Biochemist: The site on YusO, a putative HTH-type transcriptional regulator, mixes hydrophobic side chains with charges and exposed backbone. How does a helical minibinder cover the greasy parts while satisfying the polar ones?

The target is: MQMMEREQLTQVAFCLLGRLLAWADPGRVEEWAELGLTITQIRTLFLLQRLDGPNARCLAQALEVSPSTLTRIVDRLERQGLVRREMDREDRRQVRHLLTPEGEGVVARLESLGRAQLEQALALLTEEELEALVRGLLALCRAVGVETEGEVHPS

The starting binder is: EYSLRQFSYVLQKFAREAKLNNDKEKYLELFLKQLKLTKEDYGMSEERYQKFVKMAKEFFDEYLQ

Modelled complex:
């Protein structure tokens, strides 16, 4: 049996990591349907959690959507009570976009469901597979300078 | 404009969950509901929307056989 070459393994790793990240991208599709949200709307909510009151241009660029599409997305999220607009005190021509408390709750729910989903997937692995995965992840974390002290905490 | 790449990404995510849950009809219905919302958000023409609908149904038939 021939072993894969290093370059082939690297290409497979890129592909598999990309697919897993897309699979883990926030929550399950059934949950999206229950919330009545598109993936772009969900990504908007996550951006608002991470950014401090971004204006429309910032959001549209980050989401790679047109200004008119962003307006429609934000209008829908505002009608659902998940996002609010406020005038920027330092530049009153600009509008800041913020999560409401309900929007913060949706993001937290999706993050929690994503963690549960990953736990279920890991439970499908054999012990040998899980050990191999942990070895690979530890090596990669060390290579990029990420913490490797090994406990999983809920927060 | 809602791109083919964005469409394919979301479609594959729904199809994967359809396969994991062995429920093609449910997840296609959920995807089409998602696509209708996307049509509204992006201002997508009815013609382009119907093309995506047809593509989604064909993909589900092929992927989940």

Structural biologist: Its first helix lies near target W23, V29 and W32, and its second runs from target E30 toward I73 and R76. All structures and binding effects here are inferred by computation, not observed.

Biochemist: Take R16F/Q34N/L37M. Binder R16 touches target W23, Q34 meets target T38 and hydrogen-bonds to the target L37 backbone, and binder L37 contacts target G36, T38 and R76.

Structural biologist: Predicted binding is essentially unchanged, so the start remains the working design. F16 finds no lasting partner and M37 loses R76. N34 loses T38 but keeps the backbone bond, while binder D41 gains a hydrogen bond to target Q41, perhaps compensating.

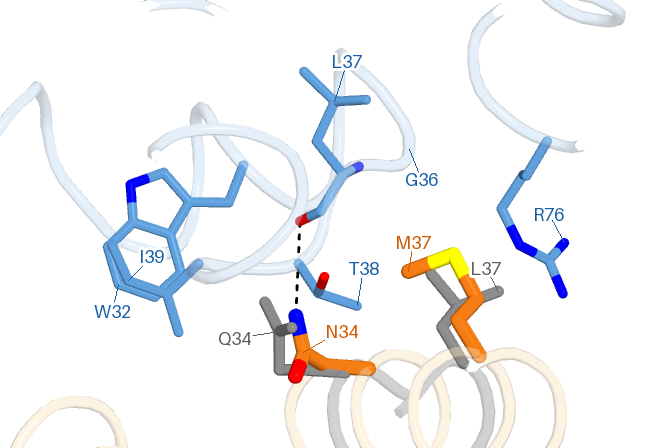
Binder changes L37M and Q34N near target G36, L37 and T38, with old side chains gray, new ones orange and target residues blue. Only one of the repeated predictions is pictured each time, with dashes for its possible hydrogen bonds; the text follows the consensus of the predictions, so the two can differ.

Biochemist: What about V10P/E17Y/D41Y? V10 touches target I39, E17 meets target R28 and bonds to the V29 backbone, and D41 contacts target I73 and pairs with R76.

Structural biologist: This is expected to reduce affinity greatly, and no reliable complex emerges. Proline may disrupt the first helix, but two carboxylates also disappear.

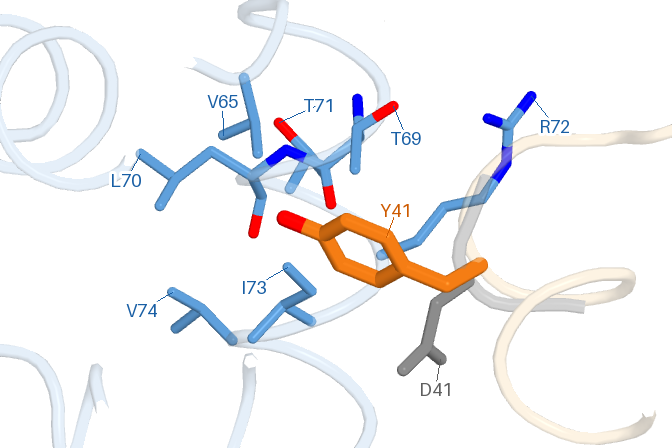
D41Y overlaid on the earlier pose, near target T69, R72 and I73.

Biochemist: And Y9R/K33L/L37Y? Y9 hydrogen-bonds to target D25 and the A22 backbone, K33 has no stable partner, and binder L37 lies against target G36, T38 and R76.

Structural biologist: It is inferior by the score. Neither R9 nor L33 engages the target steadily, and Y37 keeps only G36. The lost hydrogen bonds and packing probably outweigh binder K26's added contact with target E30.

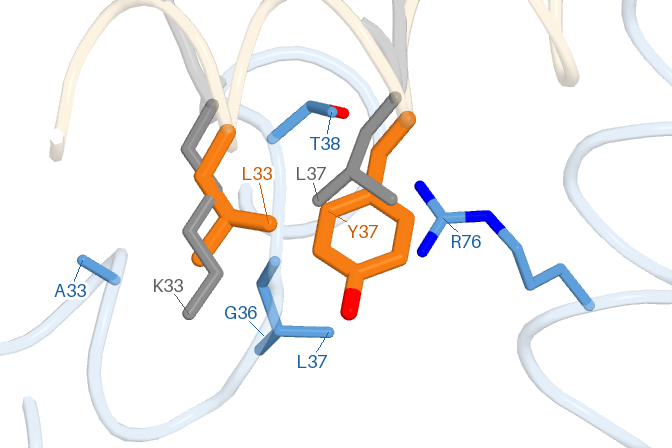
L37Y and K33L beside target A33, G36 and T38.

Biochemist: In K13W/D41Y/G43Y, K13 starts against target V29 and W32, bonded to the W23 backbone. D41 pairs with target R76, and G43 grazes R72.

Structural biologist: Binding is predicted to diminish sharply, with no trustworthy pose. Three large rings may crowd the interface, and tryptophan lacks lysine's flexible, amine-tipped chain.

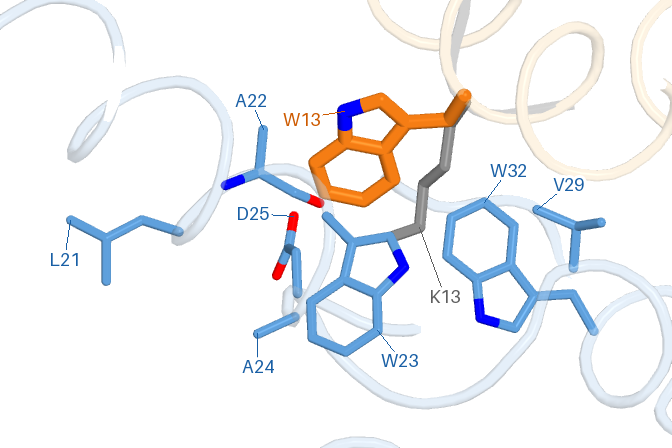
K13W overlaid on the earlier pose, near target W23, V29 and W32.

Biochemist: How does E17N/K26H/D41Q fare? E17 bonds to the target V29 backbone, while K26 and D41 form salt bridges with target E30 and R76.

Structural biologist: A large reduction in affinity is expected, and the binder's placement is uncertain. All three replacements are polar but largely uncharged, so polarity alone may not suffice.

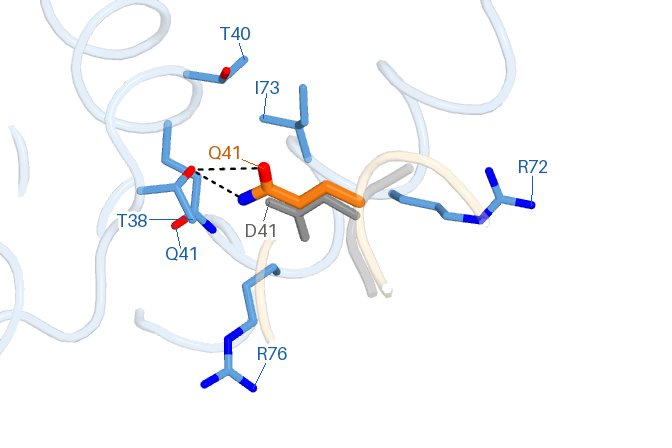
D41Q among target Q41, I73 and R76.

Biochemist: Consider L30M/Q34N/T38V. L30 touches target E30 and A33, Q34 bonds to the target L37 backbone, and binder T38 only brushes target T38.

Structural biologist: These changes are predicted to boost binding, and all three enter the working design. M30 additionally reaches target V29, V38 settles against target T38, and N34 keeps the backbone bond. Flexible methionine and a methyl replacing a hydroxyl plausibly improve nonpolar fit, though no change is isolated.

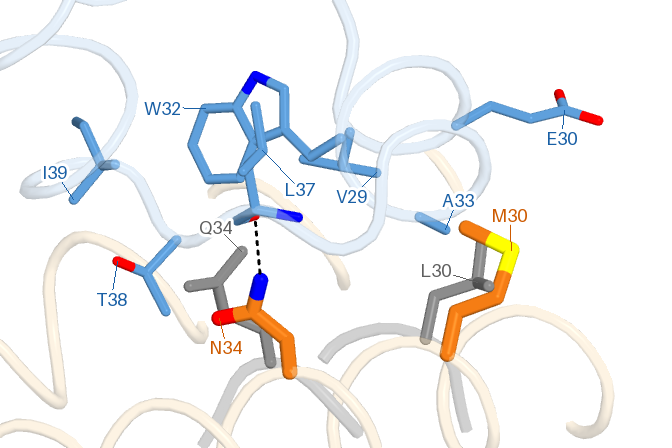
Q34N and L30M beside target V29, E30, A33 and L37.

Biochemist: On that background, what of R16M/Y27L/D41N? R16 grazes target W23, Y27 covers target V29 and bonds to E30, and D41 engages target Q41, I73 and R76.

Structural biologist: By the score it is far inferior, and no dependable pose forms. Leucine lacks tyrosine's hydroxyl and asparagine lacks aspartate's charge, and either loss could matter.

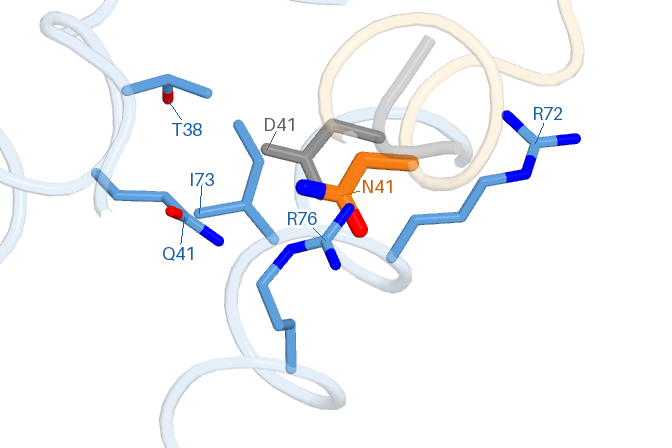
D41N overlaid on the earlier pose, near target Q41, I73 and R76.

Biochemist: And Y9V/F14P/D41K? Y9 bonds to the target A22 backbone, F14 rests against target V29 and W32, and D41 pairs with target R76.

Structural biologist: Expected affinity is greatly reduced, without a credible complex. Proline removes a ring and may distort the helix, while lysine would put positive charge beside an arginine.

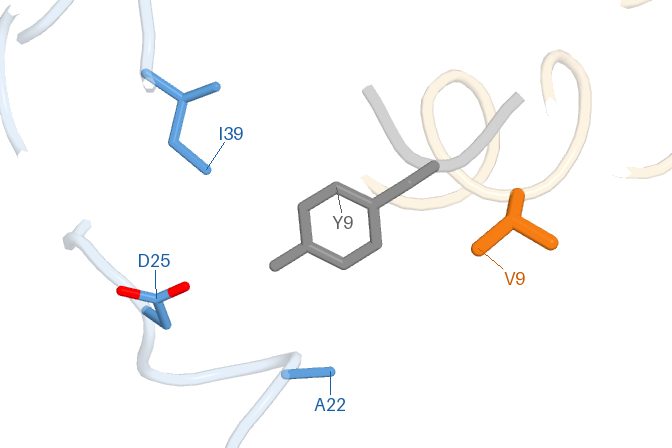
Y9V overlaid on the earlier pose, near target A22, D25 and I39.

Biochemist: Now E17L/Y27R/E40N. E17 meets target R28 and V29, Y27 meets target V29 and E30, and E40 forms a salt bridge with target R76.

Structural biologist: Predicted binding diminishes steeply, although R27 pairs with target E30. L17 shifts to target P26 and E30, and N40 merely skims R72. Binder K26 loses its E30 salt bridge and K13 loses W32, suggesting that the new ion pair comes with a less favorable seating.

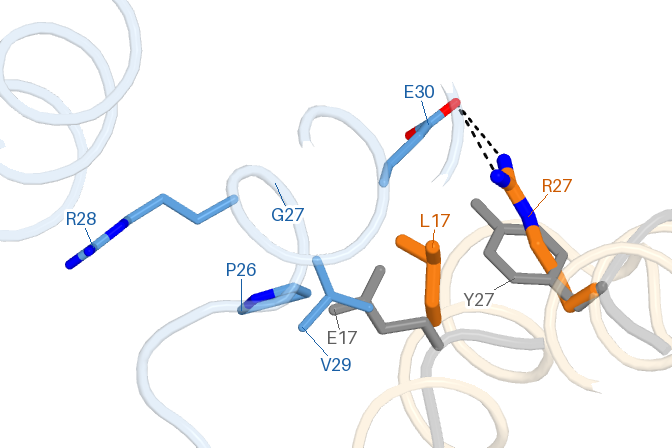
E17L and Y27R near target P26, V29 and E30.

Biochemist: What happens with E17V/Y27G/Y42W? E17 and Y27 both contact target V29, while Y42 lies against target V65 and T69 and hydrogen-bonds to T40.

Structural biologist: The design is expected to reduce affinity. V17 touches V29 and E30 without the backbone bond, G27 loses contact, and W42 keeps the packing but not the T40 bond. Binder K13 and N21 gain polar contacts with target D25 and E30, apparently too little to offset these losses and that of K26's salt bridge.

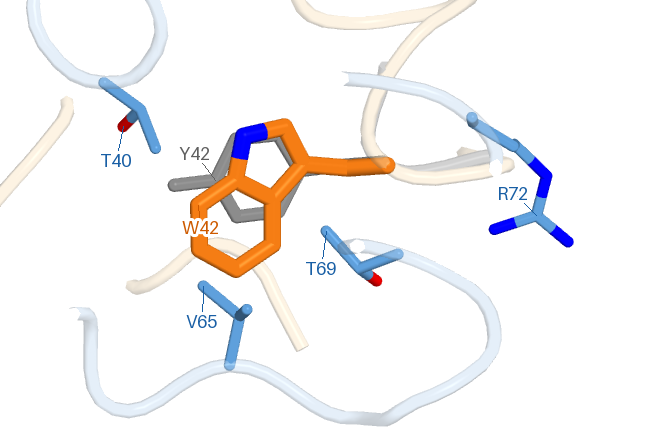
Y42W beside target T40, V65 and T69.

Biochemist: K13R/F14A/E17R alters three neighbors that all touch target V29, with K13 and F14 also meeting W32. What follows?

Structural biologist: It is much inferior by the score, and its pose is unreliable. Alanine probably leaves the hydrophobic patch uncovered, and R17 could repel target R28.

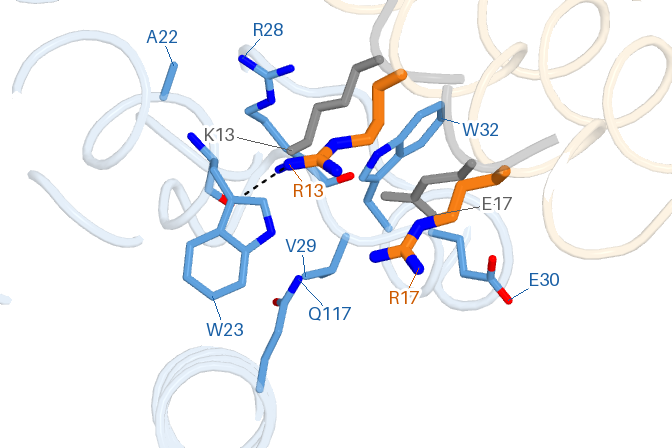
K13R and E17R near target W23, R28, V29 and W32.

Biochemist: And K13R/V38L/Y42H? K13 spans target W23, V29 and W32, V38 touches target T38, and Y42 meets target T40, V65 and T69.

Structural biologist: This is predicted to diminish binding greatly. R13 bonds to the G27 backbone instead of W23 and loses V29, H42 loses V65, and L38 still touches T38. Thinner packing may contribute, but these modest differences do not fully explain so large a drop.

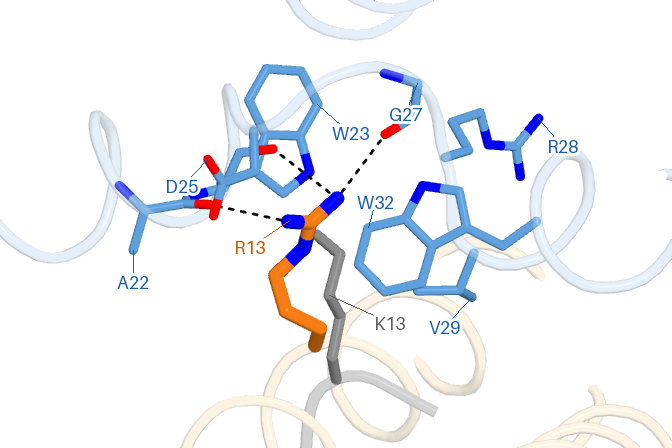
K13R among target W23, G27, V29 and W32.

Biochemist: Take F14T/E17V/L37D. F14 covers target V29 and W32, E17 bonds to the V29 backbone, and binder L37 meets target G36, T38 and R76.

Structural biologist: Affinity is expected to fall a long way, with no convincing placement. Both helices surrender a hydrophobic contact residue, and burying aspartate could be costly even near R76.

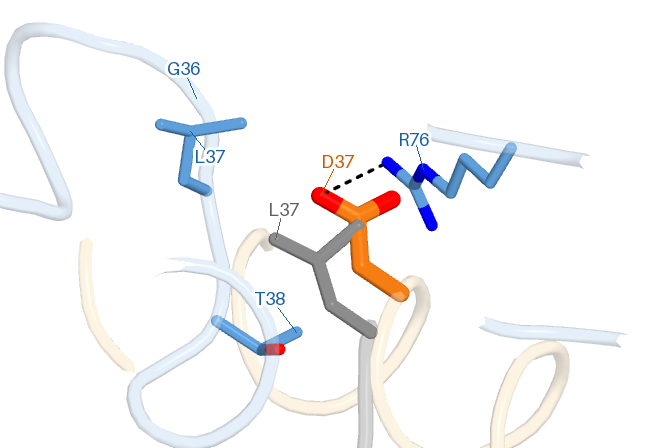
L37D near target G36, T38 and R76.

Biochemist: What about F14I/L37R/D41M? F14 sits against target V29 and W32, while binder L37 and D41 both contact target R76.

Structural biologist: The score marks it far inferior, and the complex is poorly defined. Adding a cation and removing an anion near R76 is probably unfavorable, which obscures whether isoleucine could replace phenylalanine.

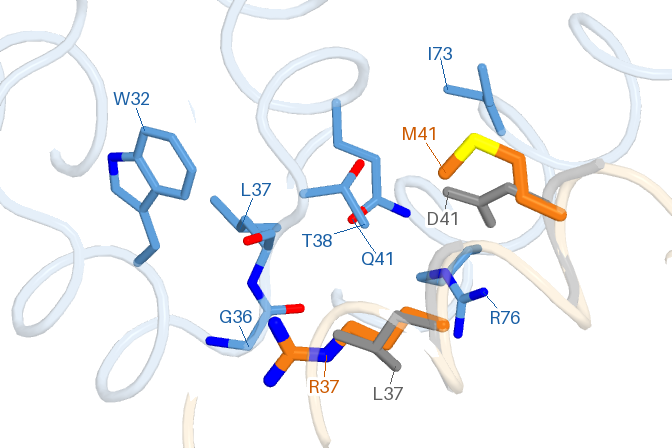
D41M and L37R overlaid on the earlier pose, near target T38, I73 and R76.

Biochemist: In Y9F/E40L/D41K, the original Y9 bonds to the target A22 backbone, and E40 and D41 both pair with target R76.

Structural biologist: Binding is predicted to diminish severely, leaving no reliable pose. Two acids give way to a net positive charge facing target R72 and R76, a likely mismatch, and Y9's hydroxyl goes too.

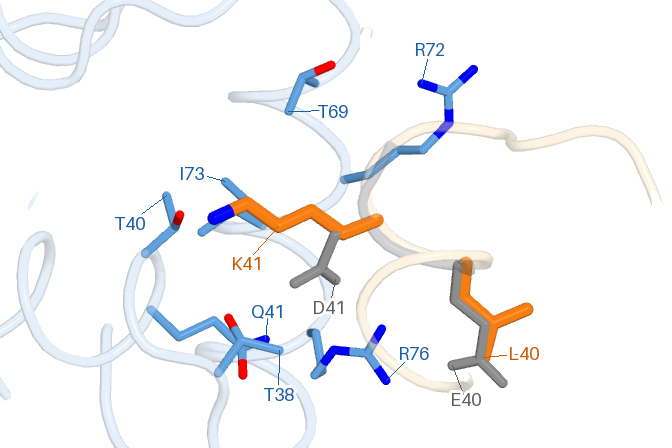
D41K and E40L overlaid on the earlier pose, near target Q41, R72 and R76.

Biochemist: And K26L/N34G/V38A? K26 pairs with target E30, N34 bonds to the target L37 backbone, and V38 touches target T38.

Structural biologist: These are expected to reduce affinity markedly, and the binding mode is unresolved. Each removes or shortens a contacting group, and glycine may loosen the second helix.

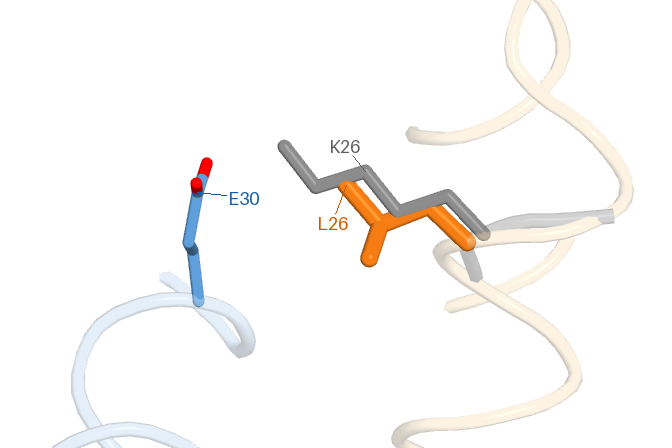
K26L overlaid on the earlier pose, beside target E30.

Biochemist: Consider L20Q/D41E/G43A. L20 has no persistent target contact, D41 engages target Q41, I73 and R76, and G43 skims target R72.

Structural biologist: It is superior by the score and becomes the working design. E41 gives up the R76 salt bridge but keeps Q41 and I73, and adds packing and a hydrogen bond with target T38. Q20 and A43 gain no contacts. Glutamate's longer reach is a plausible cause, though the other changes may contribute.

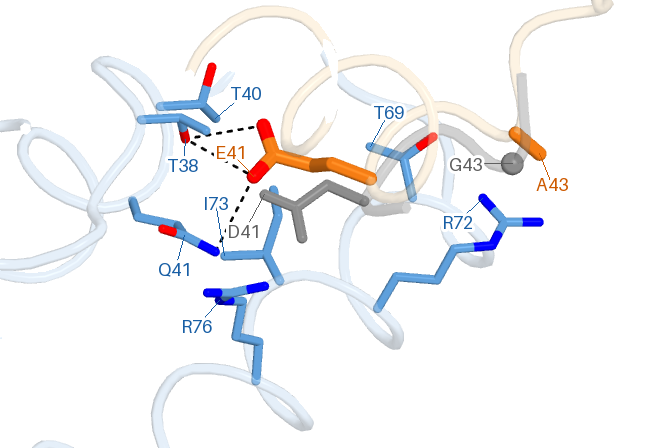
D41E and G43A near target T38, Q41, R72 and I73.

Biochemist: From there, what of F14H/L37M/E41V? F14 meets target V29 and W32, binder L37 meets target G36, T38 and R76, and E41 bonds to target T38 and Q41.

Structural biologist: Expected affinity is drastically reduced, with no pose to trust. Valine cannot make glutamate's hydrogen bonds, and histidine brings polarity to a greasy patch. L37M appeared earlier in a neutral design, so it seems the least likely cause.

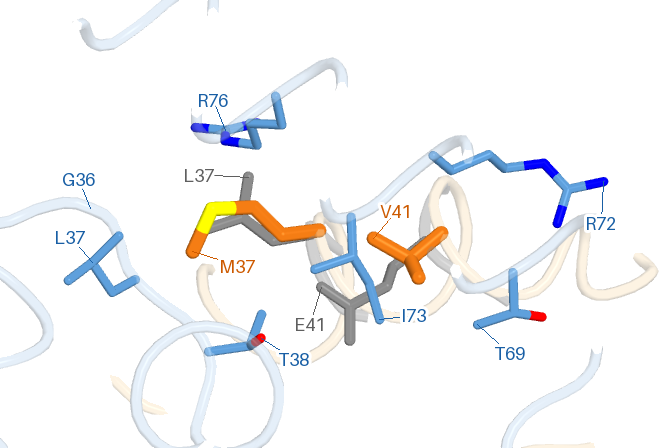
E41V and L37M overlaid on the earlier pose, near target T38, I73 and R76.

Biochemist: Which design is best overall?

Structural biologist: The one carrying L20Q/L30M/Q34N/T38V/D41E/G43A, which is expected to enhance affinity over the start and has a confidently predicted interface.

Its sequence is: EYSLRQFSYVLQKFAREAKQNNDKEKYLEMFLKNLKLVKEEYAMSEERYQKFVKMAKEFFDEYLQ

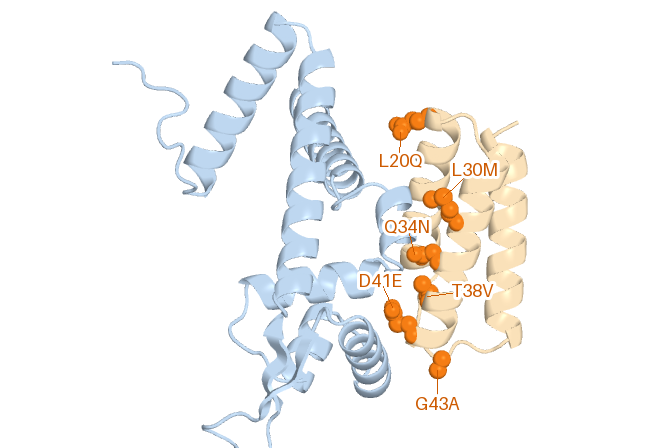
The final complex, with the target pale blue, the binder pale orange and side chains that differ from the start as orange spheres.

Biochemist: So what does this target want?

Structural biologist: Changes always came in groups, so single positions are inferences. On the binder's first helix, the predictions favor F14's ring and K13's long chain against target V29 and W32, with Y9, K13 and E17 hydrogen-bonding to target backbone. On the second, they favor K26 and Y27 as polar partners for target E30, and nonpolar M30, L37 and V38 along the surface from target V29 to T38. A side-chain amide at 34 suits the target L37 backbone, and Y42 both bonds to target T40 and covers V65 and T69.

At binder position 41 they favor a carboxylate, with glutamate reaching target T38 and Q41. They disfavor helical prolines, positive charge facing target R76, shrinking or polarizing F14, and trading away the hydrogen-bonding groups around the hydrophobic patch.